# Designing a Minibinder Against a TITAN-like Protein: A Greasy Surface Ringed by Charge

The target was a TITAN-like protein from Lamiales, possibly a single domain of it. The chosen site poses a mixed chemical problem. Phe70, Phe71, Ile76, Leu78, Leu88 and Trp89 offer hydrophobic surface, but charged and polar neighbors surround them: Lys64, Asp67, Arg79, His82 and Arg85. A binder must cover the greasy part without leaving those charges poorly matched.

Target sequence: MADQFQKKRPNPNNNKNAKKKNSEQHEFEFCQVCKLNHNKGRRHIYFPSHKNSLSSLLMRFQSKLSDVKFFVKTPIILRPEHADRSCLWCIFCDCDILELDSTFACGNAIRHLASEEHWKRVKGFMWKHGGEKDRVDSFRISEADFAKVNFELRS

The 87-residue starting minibinder met this site with three strands' worth of side chains and a long loop. Val31 and Val33 packed on target Phe70, Tyr44 on Phe71 and Ala105, and Phe63 reached into a pocket-like cluster that included Val68, Phe71 and Leu88. Glu20 and Arg59 formed salt bridges with target Arg79 and Asp67.

Starting binder sequence: SFARAFRRLLRRRYPDAEVERFVHEVDGQTVIVFMVVTEDRVDYFVAYKDPETNRWVARRLDFIDDGPSSELPFPLEELEEEEEEEE

Structure prediction before any mutation:
Amino acid sequence: MADQFQKKRPNPNNNKNAKKKNSEQHEFEFCQVCKLNHNKGRRHIYFPSHKNSLSSLLMRFQSKLSDVKFFVKTPIILRPEHADRSCLWCIFCDCDILELDSTFACGNAIRHLASEEHWKRVKGFMWKHGGEKDRVDSFRISEADFAKVNFELRS
Amino acid sequence: SFARAFRRLLRRRYPDAEVERFVHEVDGQTVIVFMVVTEDRVDYFVAYKDPETNRWVARRLDFIDDGPSSELPFPLEELEEEEEEEE
Repeated sequence: MADQFQKKRPNPNNNKNAKKKNSEQHEFEFCQVCKLNHNKGRRHIYFPSHKNSLSSLLMRFQSKLSDVKFFVKTPIILRPEHADRSCLWCIFCDCDILELDSTFACGNAIRHLASEEHWKRVKGFMWKHGGEKDRVDSFRISEADFAKVNFELRS
Repeated sequence: SFARAFRRLLRRRYPDAEVERFVHEVDGQTVIVFMVVTEDRVDYFVAYKDPETNRWVARRLDFIDDGPSSELPFPLEELEEEEEEEE
């Protein structure tokens, strides 16, 4: 049920690493934060370029979250024929959240951002990339705000 | 009017798109939302009058890309030329 509105984007360059390697510890891996491949393992998250990319990415997500929260206050009907062309990219969950079967703009996006799965993914993402643990709630929709959406939609 | 001018610029930038306009009141503030529907996606533009400057501010909501999401595909000064007719 939780995955019916999610579509995972292809990982750039990941398929090129399907070729065999000389069983060394320096495997190349793609960093979603930096949008590049590297072979530095955990040391990568301490690079100034990674820290800067993370800060920028988190700031952009907060802006995106604020924009989605606008639709909590301002219900706009989404026509069914347009639903599959409306989506939210969630870097934390590595997926597009489509508005399939949604009656309202950002309805599924709001539900996703309020979900326990998203919350767990934000926690894991912050831990993995060196983000601040006490900032996790800054990247989700609270249950109180989500309850407002359900009330507005039923009214 | 701003709404007419902005819609005209959107149709110029997205010539094949369906553009729908929604007008709301949020905390006593008029907010105009333009839903721009292309063959591939839906984009939203939000416009409101900045209470501090009394000028229209508009931004693009970008839920798809990781890049900057608030940049307009055209400069706002083009709208000011069309708004001069209101006097």

All structures and binding outcomes here were computed with a model, not measured. Each mutant was compared with the running best, and a replacement was carried forward only if it improved the prediction.

## 1. Leu61Pro

Relative to the starting design, Leu61Pro was predicted to make the binder a far better binder of the target, and it became the running best. Leu61, in the loop after strand 4, had packed on target Asp67 and Phe71; Pro61 kept only Asp67. Elsewhere, binder Arg59 gained a hydrogen bond to target Ser63, Asp62 a salt bridge with Arg60, and His24 a hydrogen bond to the backbone of Pro75. Proline's restricted backbone may have steadied the loop, which would outweigh the lost greasy contact.

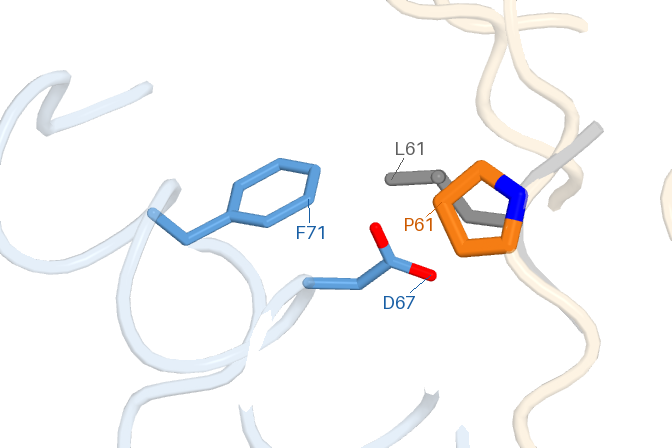
Close-up of Leu61Pro, with the old side chain gray, the new one orange, and target Asp67 and Phe71 blue. The close-ups each come from a single predicted structure, whose polar contacts are dashed; only those that persist from model to model count as bonds in the text.

## 2. Glu39Arg

The binder was changed by Glu39Arg, and what followed for binding was, by prediction, severe impairment; the running best stood. Residue 39 lies in the turn between strands 2 and 3, where both Glu and Arg made only marginal contact with target Arg85. The binder's pose shifted, and the loop lost the Arg59–Ser63 hydrogen bond, the Asp62–Arg60 salt bridge and the Phe63 backbone hydrogen bond to Lys64. A likely reason is repulsion: the replacement set a positive charge near an arginine.

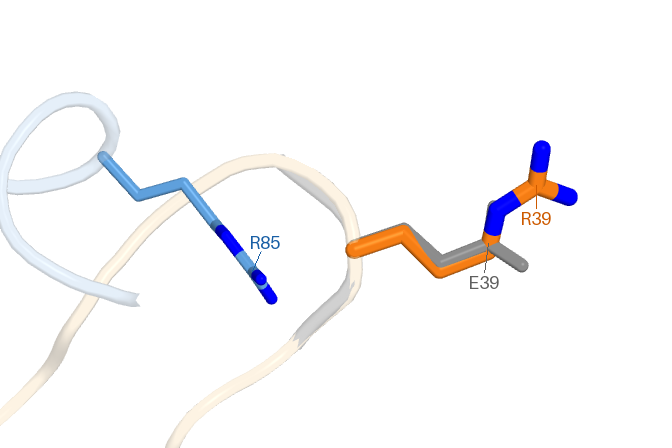
Close-up of Glu39Arg, with target Arg85 drawn.

## 3. Ile64Tyr

The interface with the target after Ile64Tyr was predicted to be more stable, and the mutant became the running best. Ile64, in the same loop as Pro61, had packed on target Cys87 while its backbone hydrogen-bonded to Arg9. Tyr64 kept both contacts and added a side-chain hydrogen bond to the backbone of Arg85. The phenol probably suits this spot because it is both greasy and polar. The gain came despite loss of the neighboring Phe63 backbone hydrogen bond to Lys64.

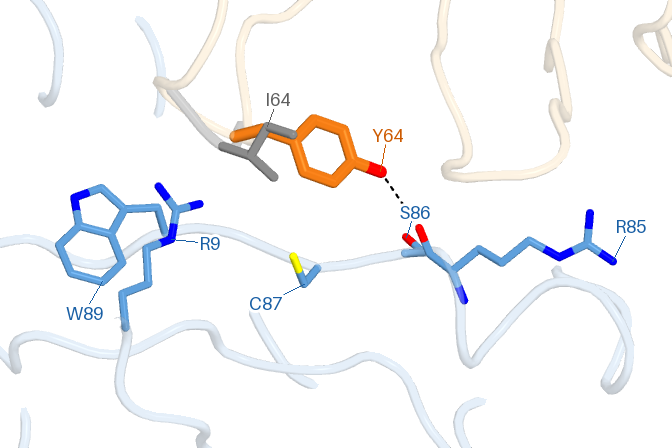
Close-up of Ile64Tyr, with target Arg9, Arg85, Ser86, Cys87 and Trp89 drawn.

## 4. Glu20Asp

Glu20Asp in the binder was expected to leave affinity for the target about intact, so it was not carried forward. Glu20, on strand 1, had formed a salt bridge with target Arg79. Asp20 has the same charge on a shorter side chain, and it held no steady contact. The salt bridge therefore seems to have contributed little to the predicted binding.

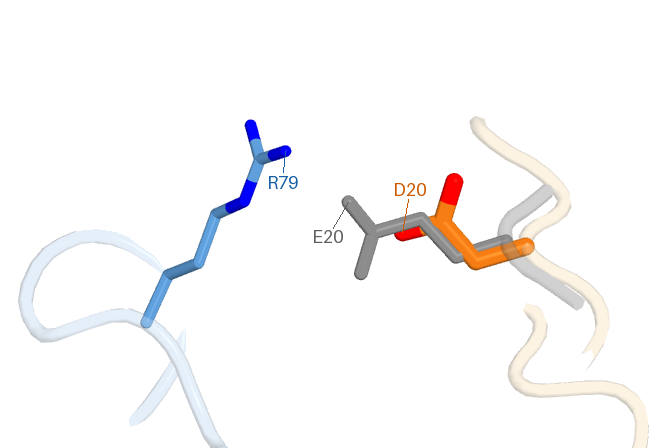
Close-up of Glu20Asp, with target Arg79 drawn.

## 5. Asp62Ser

Affinity for the target after Asp62Ser was predicted to be roughly unchanged, and the running best was kept. Asp62 sits in the binding loop, where it had paired with target Arg60. Ser62 has no charge to offer and only grazed Lys64 and Asp67. Nearby, Asp65 exchanged its salt bridge with Lys64 for a backbone hydrogen bond and lost its packing on Trp89, while Asp66 gained a salt bridge with Lys35. These gains may have offset the losses.

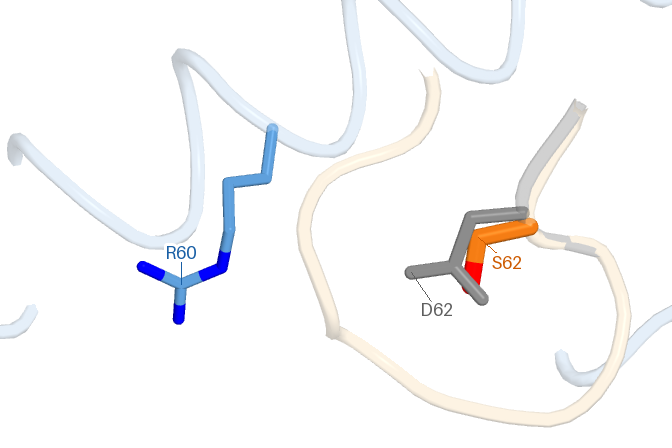
Close-up of Asp62Ser, with target Arg60 drawn.

## 6. Phe22Tyr and Val37Ser

Relative to the running best, Phe22Tyr and Val37Ser together were predicted to make the binder a poorer binder of the target, and neither was kept. On strand 1, Tyr22 still packed on target Ile76, as Phe22 had. On strand 2, Ser37 still packed on His82 and added a hydrogen bond to Arg85. Met35 moved its packing from Leu78 to His82. The loss of greasy surface at position 37 may have mattered, but the pair was not separated.

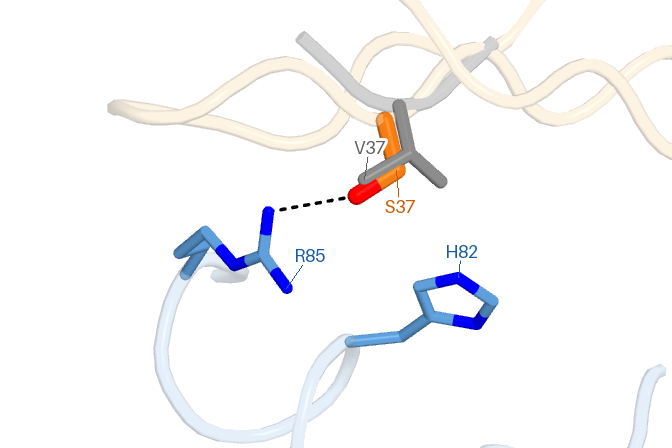
Close-up of Val37Ser, with target His82 and Arg85 drawn.

## 7. Gly67Val

The binder was changed by Gly67Val, and the predicted consequence for binding was no clear net effect; the running best stayed. Residue 67 lies at the far end of the loop, where glycine and valine alike made only slight contact with target Arg60. With so little of the target within reach, extra bulk had almost nothing to act on.

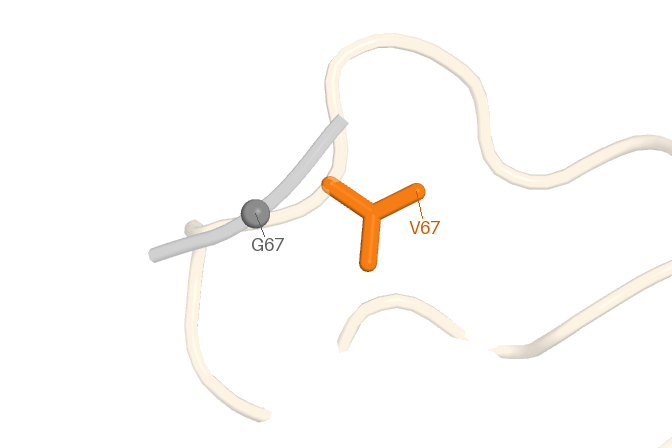
Close-up of Gly67Val, with no target residue close enough to be drawn.

## 8. Asp62Tyr

The interface with the target after Asp62Tyr was predicted to be much less stable, and the replacement was dropped. The salt bridge between Asp62 and target Arg60 gave way to packing of Tyr62 on Lys64, and Asp65 lost its own salt bridge with that lysine. Pro61 gained contact with Phe71. Because the small Ser62 had been tolerated without the charge, the bulk of tyrosine is the likelier problem.

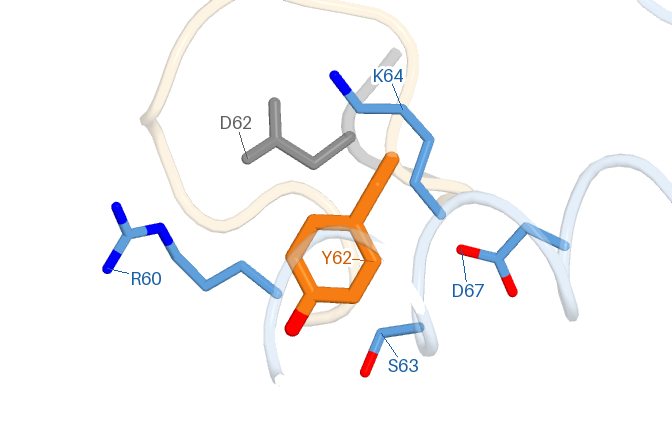
Close-up of Asp62Tyr, with target Arg60, Ser63, Lys64 and Asp67 drawn.

## 9. Tyr44Val and Pro61Asn

Tyr44Val and Pro61Asn together in the binder were expected to lower affinity for the target sharply, and the running best was unchanged. Tyr44, on strand 3, had packed on target Phe71 and Ala105; the smaller Val44 kept only Phe71. Asn61 still packed on Asp67 and hydrogen-bonded to its backbone. Met35 lost Leu78, and Val42 lost His82 and Ser86. Lost aromatic surface at position 44 is a plausible cause, but the pair leaves each share unknown.

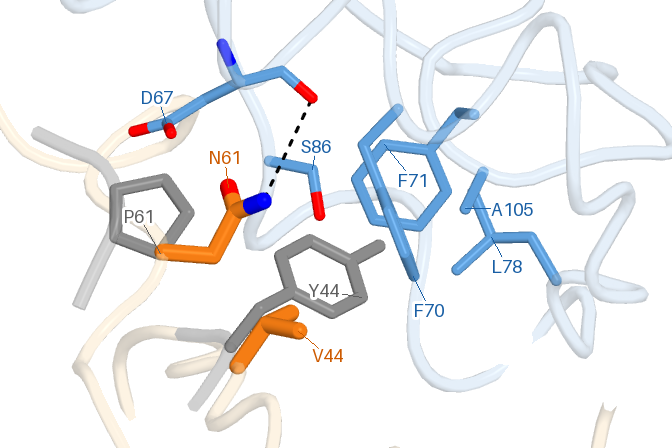
Close-up of Tyr44Val and Pro61Asn, with target Asp67, Phe70, Phe71, Leu78, Ser86 and Ala105 drawn.

## 10. Tyr44Lys

Affinity for the target after Tyr44Lys was predicted to be greatly reduced, so Tyr44 remained. Here the model could not place the mutant reliably, and no new contacts can be read. What was at stake was the packing of Tyr44 on target Phe71 and Ala105. A charged, flexible lysine is probably a poor substitute for an aromatic ring against that greasy surface.

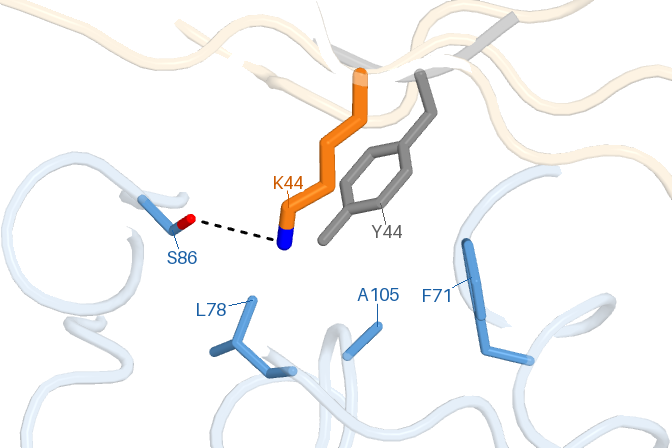
Close-up of Tyr44Lys, with target Phe71, Leu78, Ser86 and Ala105 drawn.

## 11. Phe45Tyr and Tyr64Ile

Relative to the running best, Phe45Tyr and Tyr64Ile together were predicted to make the binder a poorer binder of the target, and both were set aside. Residue 45, on strand 3, had no steady target contact before or after. Ile64 kept its packing on target Cys87 and its backbone hydrogen bond to Arg9, but lost the tyrosine's hydrogen bond to the backbone of Arg85. That loss fits the result of Ile64Tyr, though a share from Tyr45 cannot be excluded.

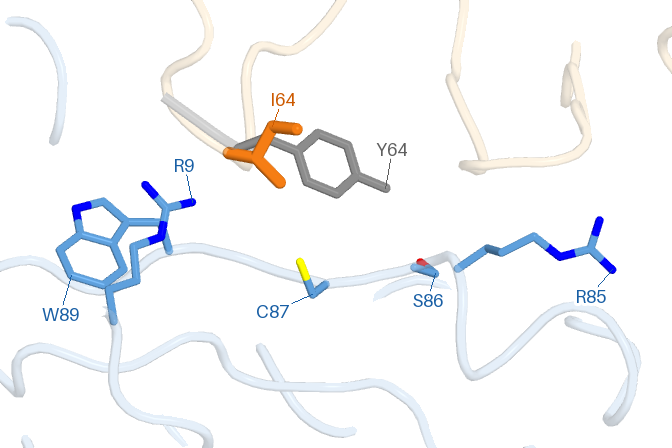
Close-up of Tyr64Ile, with target Arg9, Arg85, Ser86, Cys87 and Trp89 drawn.

## 12. Val33Glu

The binder was changed by Val33Glu, and what followed for binding was, by prediction, severe impairment; Val33 was retained. On strand 2, Val33 had packed on target Phe70 and Ile76. The model gave no trustworthy pose for the Glu33 mutant, so its contacts are unknown. Burying a negative charge against two hydrophobic residues is the likely difficulty.

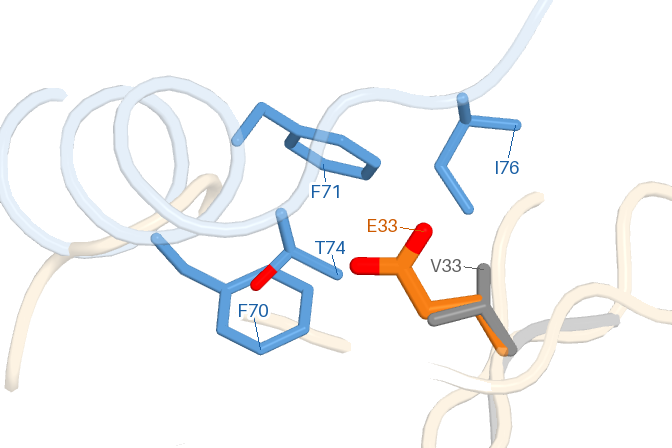
Close-up of Val33Glu, laid onto the earlier design's pose, with target Phe70, Phe71, Thr74 and Ile76 drawn.

## 13. Asp40Thr

The interface with the target after Asp40Thr was predicted to be about as stable as before, and the running best did not change. Residue 40 is in the turn between strands 2 and 3. Asp40 and Thr40 each touched target Arg85 only lightly, so the lost negative charge was apparently of little consequence.

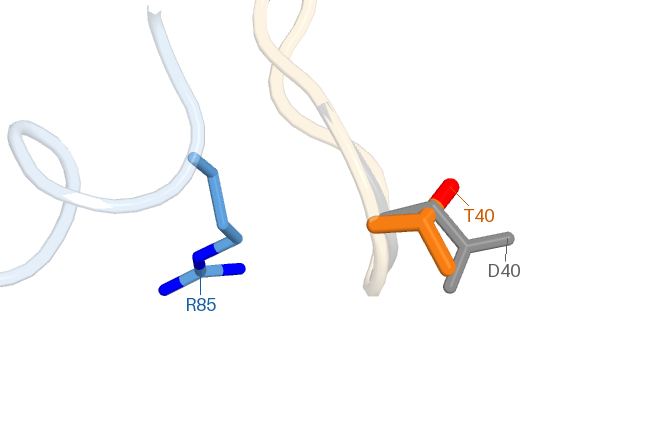
Close-up of Asp40Thr, with target Arg85 drawn.

## 14. Met35Gln and Glu80Gln

Met35Gln and Glu80Gln together in the binder were expected to raise affinity for the target, and the pair entered the running best. On strand 2, Met35 had packed on target Leu78; Gln35 instead hydrogen-bonded to the backbone of Ile77, while Val42 took up packing on Leu78. Residue 80, in helix 2, had no steady target contact in either form. The new polar contact at position 35 may explain the gain, but the two replacements were never tested apart.

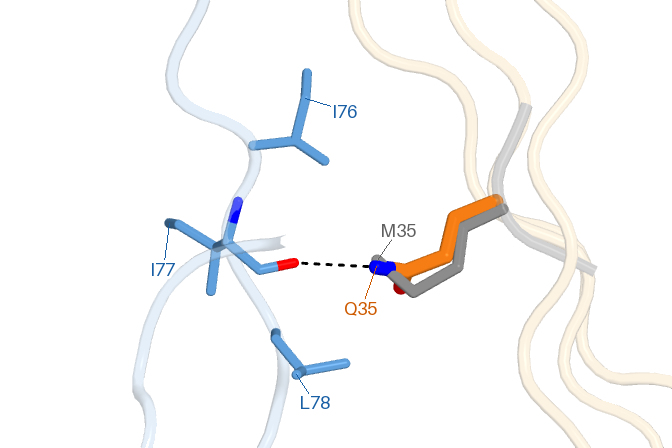
Close-up of Met35Gln, with target Ile76, Ile77 and Leu78 drawn.

## 15. Arg59Tyr and Asp62Ser

Affinity for the target after Arg59Tyr and Asp62Ser was predicted to be reduced, and neither was kept. Arg59, on strand 4, had formed a salt bridge with target Asp67; Tyr59 only brushed Asp67 and Phe70. Ser62 gained a backbone hydrogen bond to Asp67, but Phe63 lost packing on Lys64 and Leu88. Asp62Ser alone had been nearly neutral in an earlier background, so the lost charge pairing at position 59 is the likelier cause.

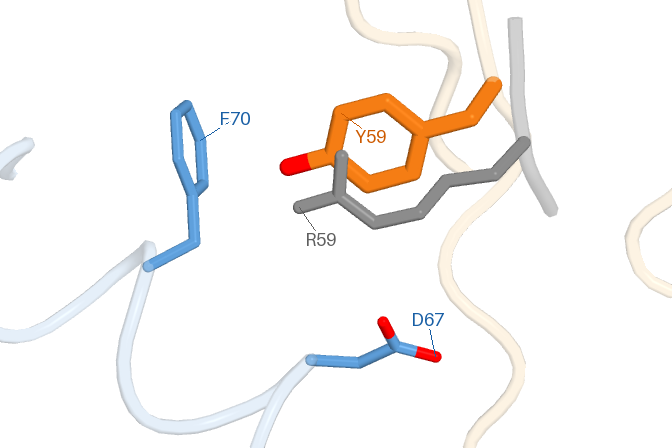
Close-up of Arg59Tyr, with target Asp67 and Phe70 drawn.

## 16. Phe63Gln

Relative to the running best, Phe63Gln was predicted to make the binder a far poorer binder of the target, and Phe63 was kept. This loop residue had packed on target Lys64, Asp67, Val68, Phe71, Leu88 and Cys106, with a backbone-to-backbone hydrogen bond to Trp89. Gln63 retained only the packing on Cys106. A polar side chain probably cannot replace the phenyl ring in such a largely hydrophobic setting.

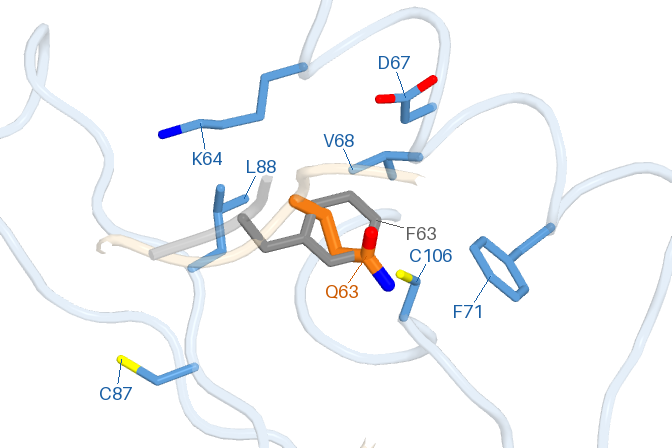
Close-up of Phe63Gln, with target Lys64, Asp67, Val68, Phe71, Cys87, Leu88 and Cys106 drawn.

## 17. Glu20Leu

The binder was changed by Glu20Leu, and the predicted result for binding was little or no net effect; Glu20 stayed. Its salt bridge with target Arg79 was replaced by packing of Leu20 on the same arginine. Neighboring Glu18 formed a salt bridge with Arg79, which may have compensated for the missing charge.

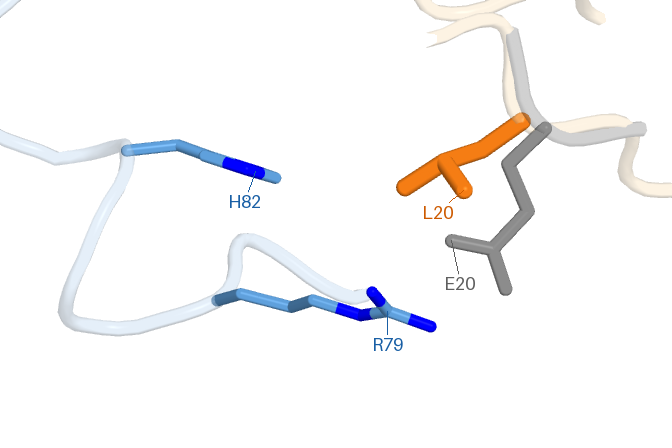
Close-up of Glu20Leu, with target Arg79 and His82 drawn.

## 18. Asp40Asn

The interface with the target after Asp40Asn was predicted to be about as stable as before, and the replacement was not adopted. Asn40, like Asp40, made only slight contact with target Arg85. Val42 lost its packing on His82, without a clear predicted cost.

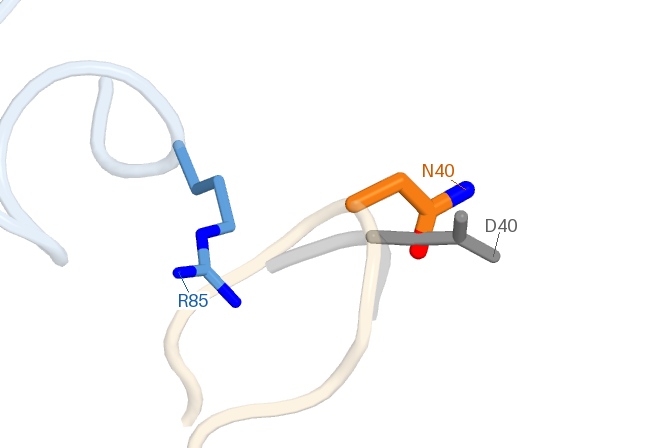
Close-up of Asp40Asn, with target Arg85 drawn.

## The overall best design

The best design was the mutant from the fourteenth round, carrying Leu61Pro, Ile64Tyr, Met35Gln and Glu80Gln. It was predicted to bind far better than the starting design, with a confidently modeled interface.

Final binder sequence: SFARAFRRLLRRRYPDAEVERFVHEVDGQTVIVFQVVTEDRVDYFVAYKDPETNRWVARRPDFYDDGPSSELPFPLEELQEEEEEEE

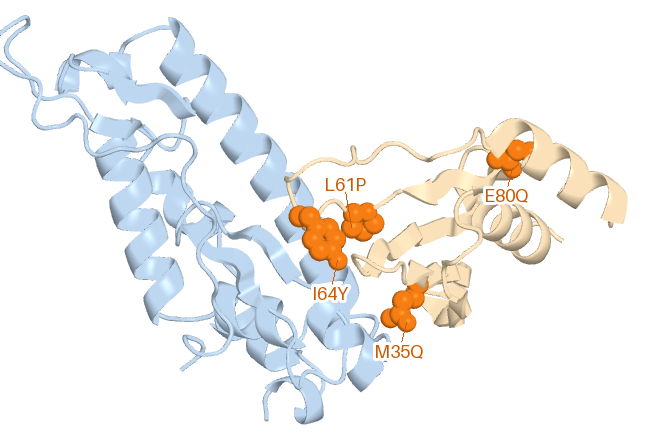
The whole final complex, with the target pale blue, the binder pale orange, and the side chains that differ from the start shown as orange spheres.

## What this target wants from a binder

The predictions favor a greasy core. Phe63 should stay a large aromatic in the cluster around target Phe71 and Leu88, and Val33 should stay hydrophobic against Phe70 and Ile76. Position 44 favors tyrosine: lysine failed there in the model, and valine fared badly alongside a second replacement.

Around that core, the predictions favor side chains that also satisfy the target's backbone. Tyr64 does so at Arg85 while packing on Cys87, and Gln35 does so at Ile77, although its benefit was not separated from Glu80Gln. Proline is favored at 61. Arg59 is worth keeping opposite Asp67, with some doubt because its replacement was tested only in a pair.

The predictions advise against positive charge at position 39, near target Arg85, and against bulky tyrosine at 62, where serine was tolerated. Positions 20, 40 and 67 accepted every replacement tried with little predicted change, so they offer freedom rather than leverage.